# Changing a minibinder against a YcnI-like protein

The surface this binder covers combines small and hydrophobic side chains on the target's strands, nearby polar and charged residues, and helical stretches near both ends of the chain. The target is a YcnI-like domain-containing protein from Betaproteobacteria, and the binder is a helical miniprotein of 91 residues.

Target sequence: MNRFAMQLVAACAMSMGATAAFSHVTLQDQAAAAGAGYRGVLRVGHGCAGAPTTSITVTIPAGFNGAQPLVKAGWTVSTKVGKLDQPYEMHGTKYTEGVQEITWTAKGAENALPDAFADEFMFRGTTPKKPGTLWFKVVQGCDKGTNAWVEIPAAGQDAHSLKSPAARLDVLDVQAAGAHAH

Starting binder: SSLEEKKEILRSLARVFIKASGELAELGRKAGELSEEEAERRFRRSVKRLFRAFLKSLKEIPFRLGLSRKQLEELFYEVMVEAFREYLAEQ

A model of the two together, with the target as the first chain:
Amino acid sequence: MNRFAMQLVAACAMSMGATAAFSHVTLQDQAAAAGAGYRGVLRVGHGCAGAPTTSITVTIPAGFNGAQPLVKAGWTVSTKVGKLDQPYEMHGTKYTEGVQEITWTAKGAENALPDAFADEFMFRGTTPKKPGTLWFKVVQGCDKGTNAWVEIPAAGQDAHSLKSPAARLDVLDVQAAGAHAH
Amino acid sequence: SSLEEKKEILRSLARVFIKASGELAELGRKAGELSEEEAERRFRRSVKRLFRAFLKSLKEIPFRLGLSRKQLEELFYEVMVEAFREYLAEQ
């Protein structure tokens, strides 16, 4: 193994991944290629003022198409389907309706997510062809209280000034990166 | 801090670009077969191209680091090294 490759390996071994103690519900991957399949992983790191999490509801932003929740043991999953502001076409079929909300609800208190534990709530879909930022609004319900991660910055506003921002996904044009034709 | 959150966004971008780059995937497979100079040269060239793609995308994303272009390129290189290391560990 040459020294460049050893330097990459050695740096990995010495990496102290700072626990990003984000109080917010965030996406694991906050960037995605435009017009591509994307797996959304909503990270939940705490409950509501110490109370356990009993539900997670995500609102699918316009332009994120074909949203589909993954199932989760101990939780029921449901969707809200409605008319889309931005109809889309997939495999030659035009869709004017689609999933607009996904909800995971704990099956009884024993399946609720304790405040001390972290968990992930997953979905997939297709990113818009147009680059830009998508904001996934998340309402976190607890057995006591609610956290609404629903704030979107106004034009020119620094998103870091928001107390309860929506989960961010930056959609990028990556054609210059030499994406696989395969 | 605000800088740490922006750096995490850059790490997310880096992961996207590495997975999209066939050139970096090939380099990962062949790094042990190349001289140190050749492997590093190929990596730096690929990262420079990816940085140009990042800059083209920047105005479409409400994302500002308050850095000079040179500082931003250096930070991007740093996060690309970290992301490539993660990619290699997964292979």

Every structure and every effect on binding here is a computer prediction, not a measurement. Each mutant is built from and compared with the current lead, which at first is the starting binder.

## V16W

Binder V16, in helix 1, rests on the target's strand residues A31, A32 and A33. What does tryptophan do here?

Predicted affinity is far lower, and the mutant has no reliable pose. Three alanines probably form a close-fitting surface that accommodates valine but leaves no room for an indole ring.

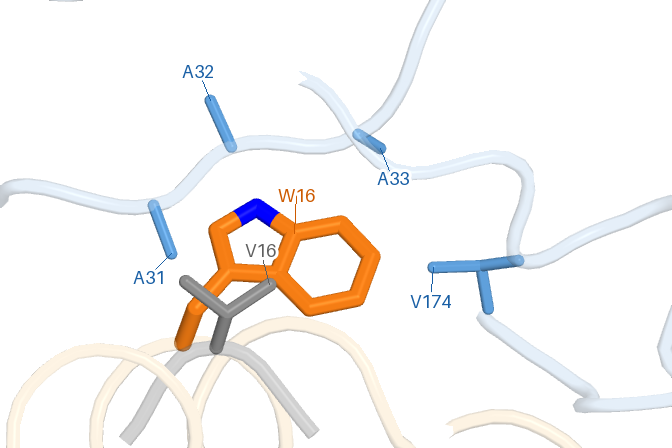
V16W beside target A31, A32, A33 and V174, with the old side chain gray, the new one orange and target residues blue. The close-ups each come from a single predicted structure, whose polar contacts are dashed; only those that persist from model to model count as bonds in the text.

## A31I/F63G

The binder's own A31, in helix 2, has no consistent target contact, and its loop residue F63 grazes target R168. What follows from enlarging the first and stripping the second?

The pair lowers predicted affinity and leaves the binding mode uncertain. Glycine may loosen the loop, or isoleucine may crowd its neighbours, but the effects cannot be separated.

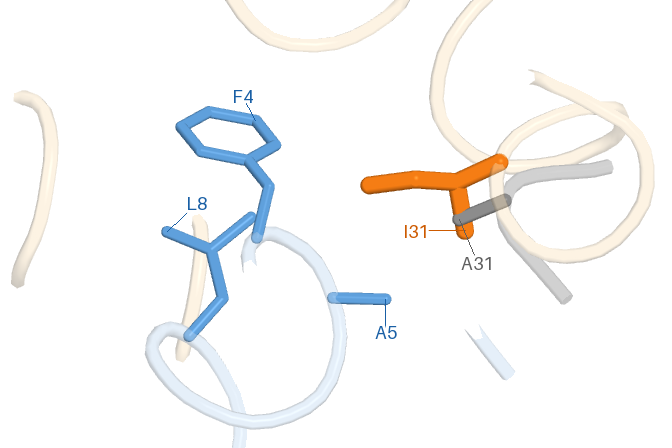
Binder A31I with target F4, A5 and L8.

## P62Q

In the binder's loop, the backbone of P62 hydrogen-bonds to target R168. How does glutamine compare?

It gives lower predicted affinity, with no dependable placement. Glutamine retains a backbone carbonyl, so the likely loss is the proline ring's restraint on loop shape.

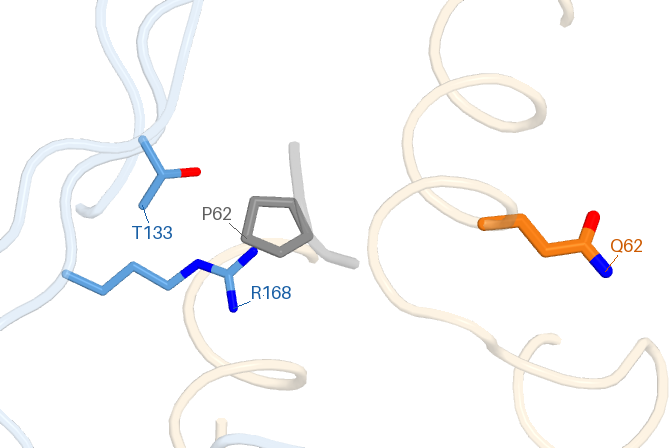
P62Q overlaid on the current lead's pose, with target T133 and R168.

## V16K

What happens when lysine replaces binder V16 against the target's A31, A32 and A33?

Predicted affinity falls far lower, and no convincing complex emerges. Like tryptophan, lysine is probably too long for this spot, and alanines offer nothing to offset burying its charge.

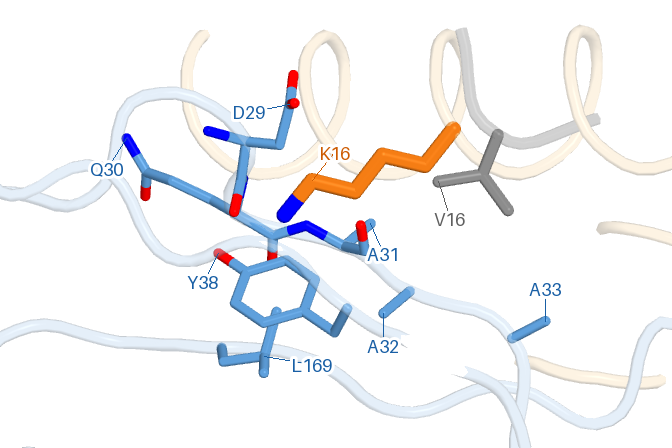
V16K overlaid on the current lead's pose, with target residues including D29, A31, A32 and A33.

## I61K

Binder loop residue I61 lies against target D170. How does a lysine fare beside this acid?

The mutant has far lower predicted affinity and cannot be placed with confidence. A salt bridge looks possible on paper, but isoleucine's nonpolar packing may matter more for seating the loop.

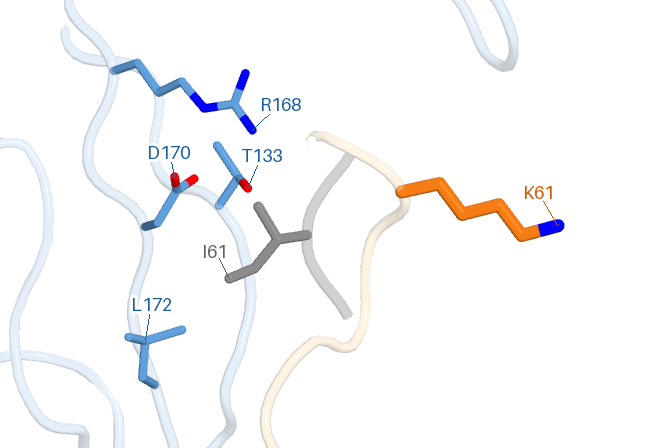
I61K overlaid on the current lead's pose, with target T133, R168, D170 and L172.

## G22H

Binder G22, in helix 2, only brushes target H180. What comes of putting histidine there?

Far lower predicted affinity results, without a clear pose. So faint a contact does not explain this, though the binder's fold may need glycine's small size or backbone freedom.

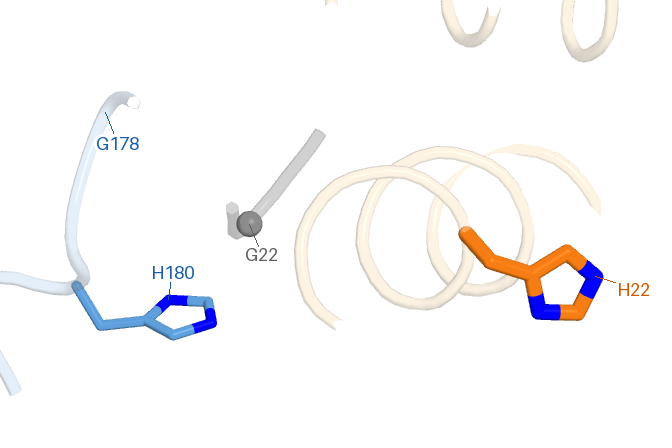
G22H overlaid on the current lead's pose, with target G178 and H180.

## S2I

At the start of helix 1, binder S2 makes glancing contact with target H160. Does isoleucine make a difference?

Predicted affinity is higher, and S2I becomes the current lead. I2 itself has no steady partner, but binder L13 now meets target D170, while binder R64 gains a hydrogen bond to target T133 and a salt bridge with D170. The benefit may be indirect, through a small adjustment in how the binder sits.

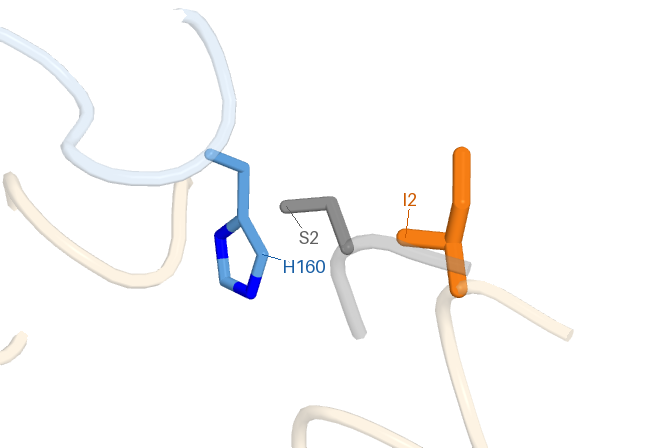
S2I with target H160.

## E82T/E86T

Neither E82 nor E86, in binder helix 4, consistently touches the target. What if both become threonine?

Predicted affinity ends up far lower, and the pose is unresolved. Direct contacts offer no explanation. Threonine branches close to the backbone and favors helices less than glutamate, so the pair might destabilize helix 4.

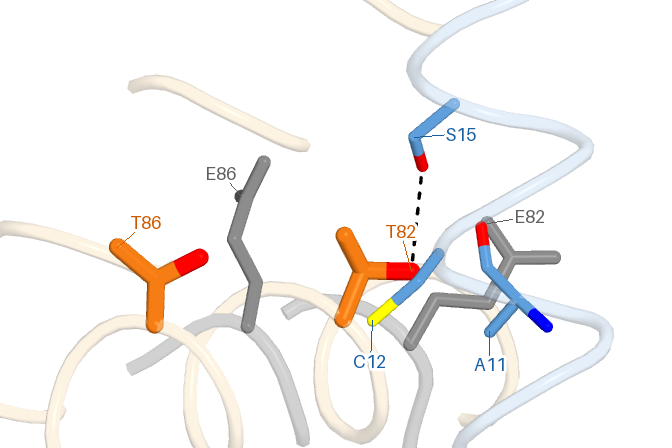
E82T/E86T with target A11, C12 and S15.

## G22A/L88I

Binder G22 now has no stable target contact, and L88, in helix 4, just reaches target L8. What do two conservative changes do?

Together they give far lower predicted affinity and no trustworthy pose. A need for glycine at 22 would fit both this result and G22H, although L88I could also be responsible.

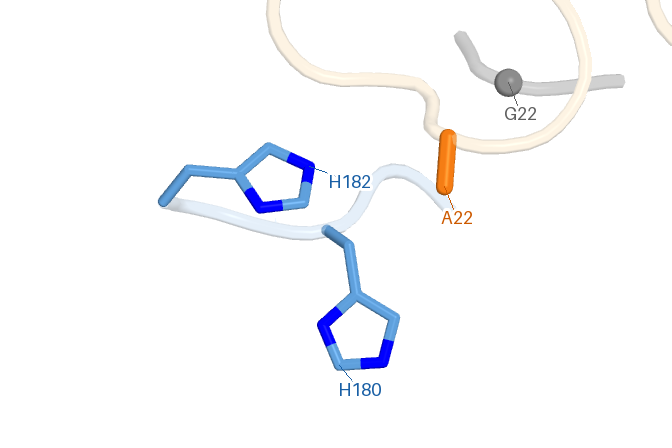
G22A with target H180 and H182.

## F63A

Binder F63 lightly touches target G156 in the current lead. What is the effect of trimming it to alanine?

Without the ring, predicted affinity is far lower and the complex is poorly defined. Its slight target contact hardly accounts for that, so phenylalanine may instead support the binder's own loop.

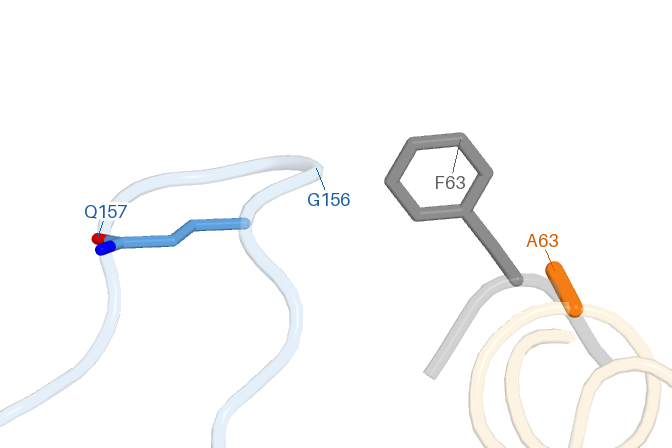
F63A with target G156 and Q157.

## E60I/R85Y

Binder E60, in helix 3, skims target G156, while R85, in helix 4, leans on target Q7 and A11. What happens when isoleucine and tyrosine replace these charged residues?

This mutant has higher predicted affinity and becomes the current lead. The pose shifts, with I60 against target P131 and Y85 against target L8. Binder I2 and E5 gain contact with target H160, and binder K6 forms a salt bridge with target D158. In exchange, binder L13 leaves target D170, and binder S57 loses its contact with target L172 and its hydrogen bond to the D173 backbone.

Both new side chains meet nonpolar partners, which plausibly helps, but neither can be credited alone.

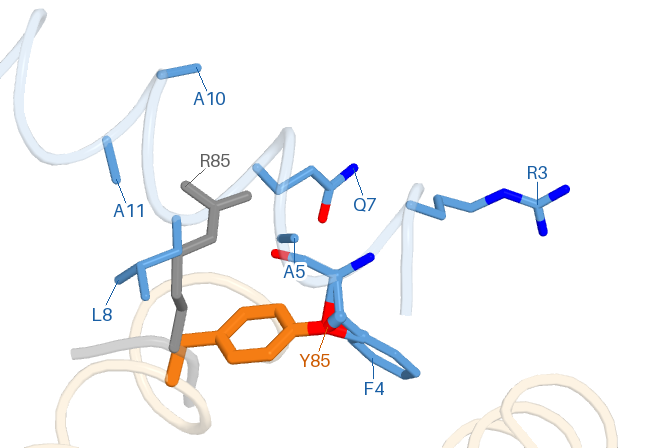
R85Y with target residues including Q7, L8 and A11.

## F63A with I60 and Y85

In the shifted pose, binder F63 has marginal contact with target R168. How does alanine fare in this setting?

Once more predicted affinity is far lower, with no secure placement. The same result in two settings strengthens the inference that the ring has a structural role.

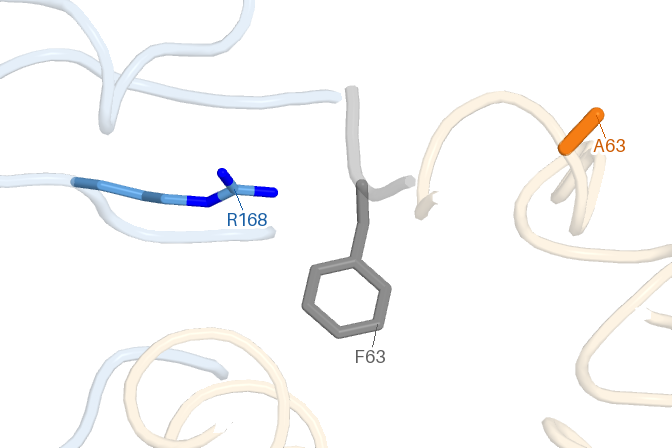
F63A overlaid on the current lead's pose, with target R168.

## R15Y/P62I

Binder R15, in helix 1, forms a salt bridge with target D29. Binder P62 sits against target T133, and its backbone hydrogen-bonds to target R168. What do tyrosine and isoleucine bring?

They leave predicted affinity far lower and the pose in doubt. Tyrosine cannot preserve the charge pair, and isoleucine lacks proline's rigidity. P62Q suggests that losing proline contributes, but each change's share is unknown.

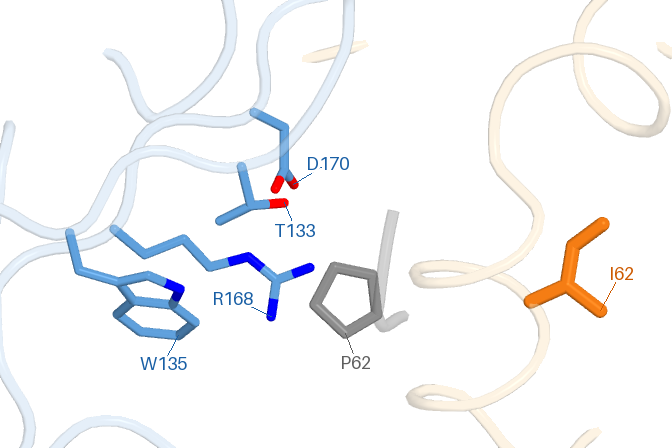
P62I overlaid on the current lead's pose, with target T133, W135, R168 and D170.

## L13I

Binder L13, in helix 1, nestles against target A31 and L172. Does swapping leucine for its isomer matter?

Predicted affinity is far higher, and L13I joins the current lead. I13 keeps both partners, and binder I9 gains contact with target Q30. Moving the branch point may improve the fit against the strands, though the contacts alone do not explain so large a gain.

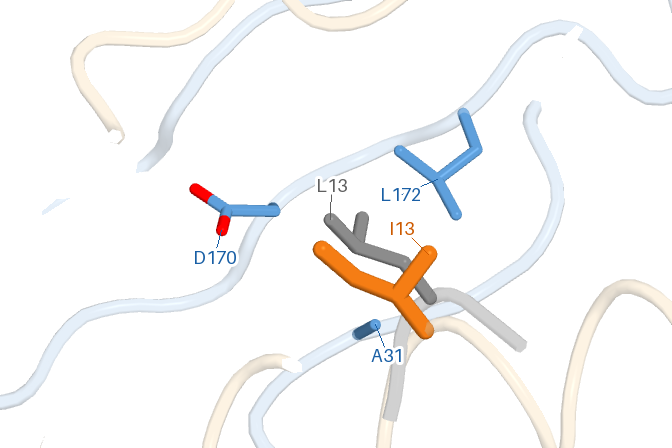
L13I with target A31, D170 and L172.

## R64D/Y85R

Binder loop residue R64 now lacks a steady target contact, while Y85 rests on target L8. What comes of reversing the first residue's charge and returning the second to arginine?

Predicted affinity is about the same, so the current lead stays. D64 also finds no lasting partner. R85 lies along target Q7, L8 and C12 and hydrogen-bonds to the Q7 backbone. Binder E40 gains a hydrogen bond to target N2, and binder A53 meets target A176. Arginine's long chain may substitute for tyrosine's packing, although the two changes could also offset each other.

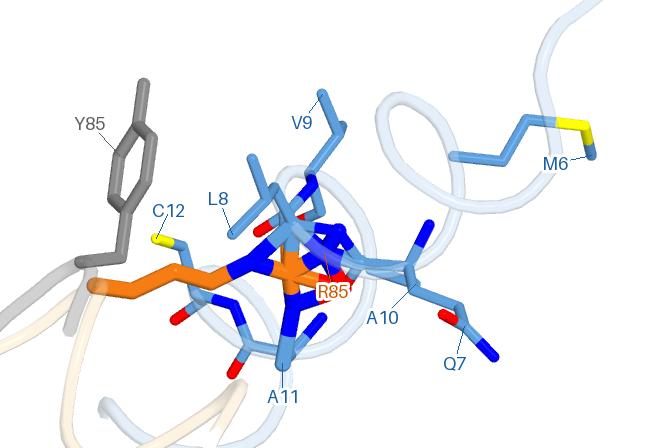
Y85R with target residues including Q7, L8 and C12.

## The resulting design and its interface

The best design overall carries S2I/L13I/E60I/R85Y. Its predicted affinity is far higher than the starting binder's, and its interface is modelled with confidence.

Final binder: SILEEKKEILRSIARVFIKASGELAELGRKAGELSEEEAERRFRRSVKRLFRAFLKSLKIIPFRLGLSRKQLEELFYEVMVEAFYEYLAEQ

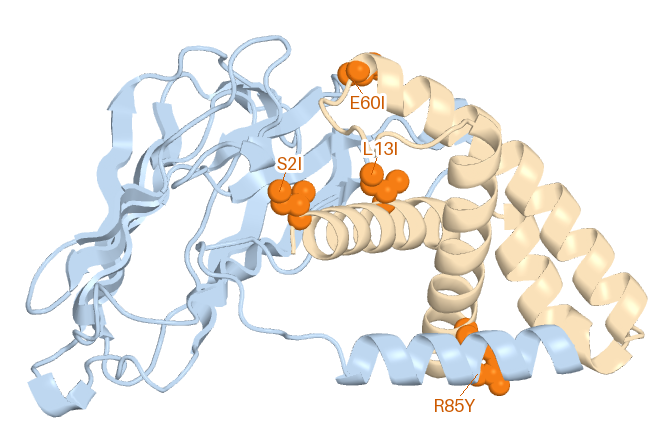
The whole final complex, with the target pale blue, the binder pale orange and the side chains that differ from the start as orange spheres.

Against this target, the predictions favor compact hydrophobic side chains on binder helix 1: isoleucine at 13 against target A31 and L172, and valine at 16 over A31 to A33. Binder F17 extends this patch to target A177. Polar contacts surround it, pairing binder K6, S12 and R15 with target D158, Q30 and D29 respectively, though none is tested alone.

In the binder's loop, the predictions favor isoleucine at 61, proline at 62 and phenylalanine at 63. I2 is favored over serine, and I60 and Y85 are favored as a pair, although position 85 appears to accept arginine too, at least alongside D64.

The changes to avoid, by these predictions, are bulky or charged residues at 16, lysine at 61 despite the nearby acid, and removal of the ring at 62 or 63. Binder G22 and the E82/E86 pair also seem best retained, since little contact with the target does not make a position free to change.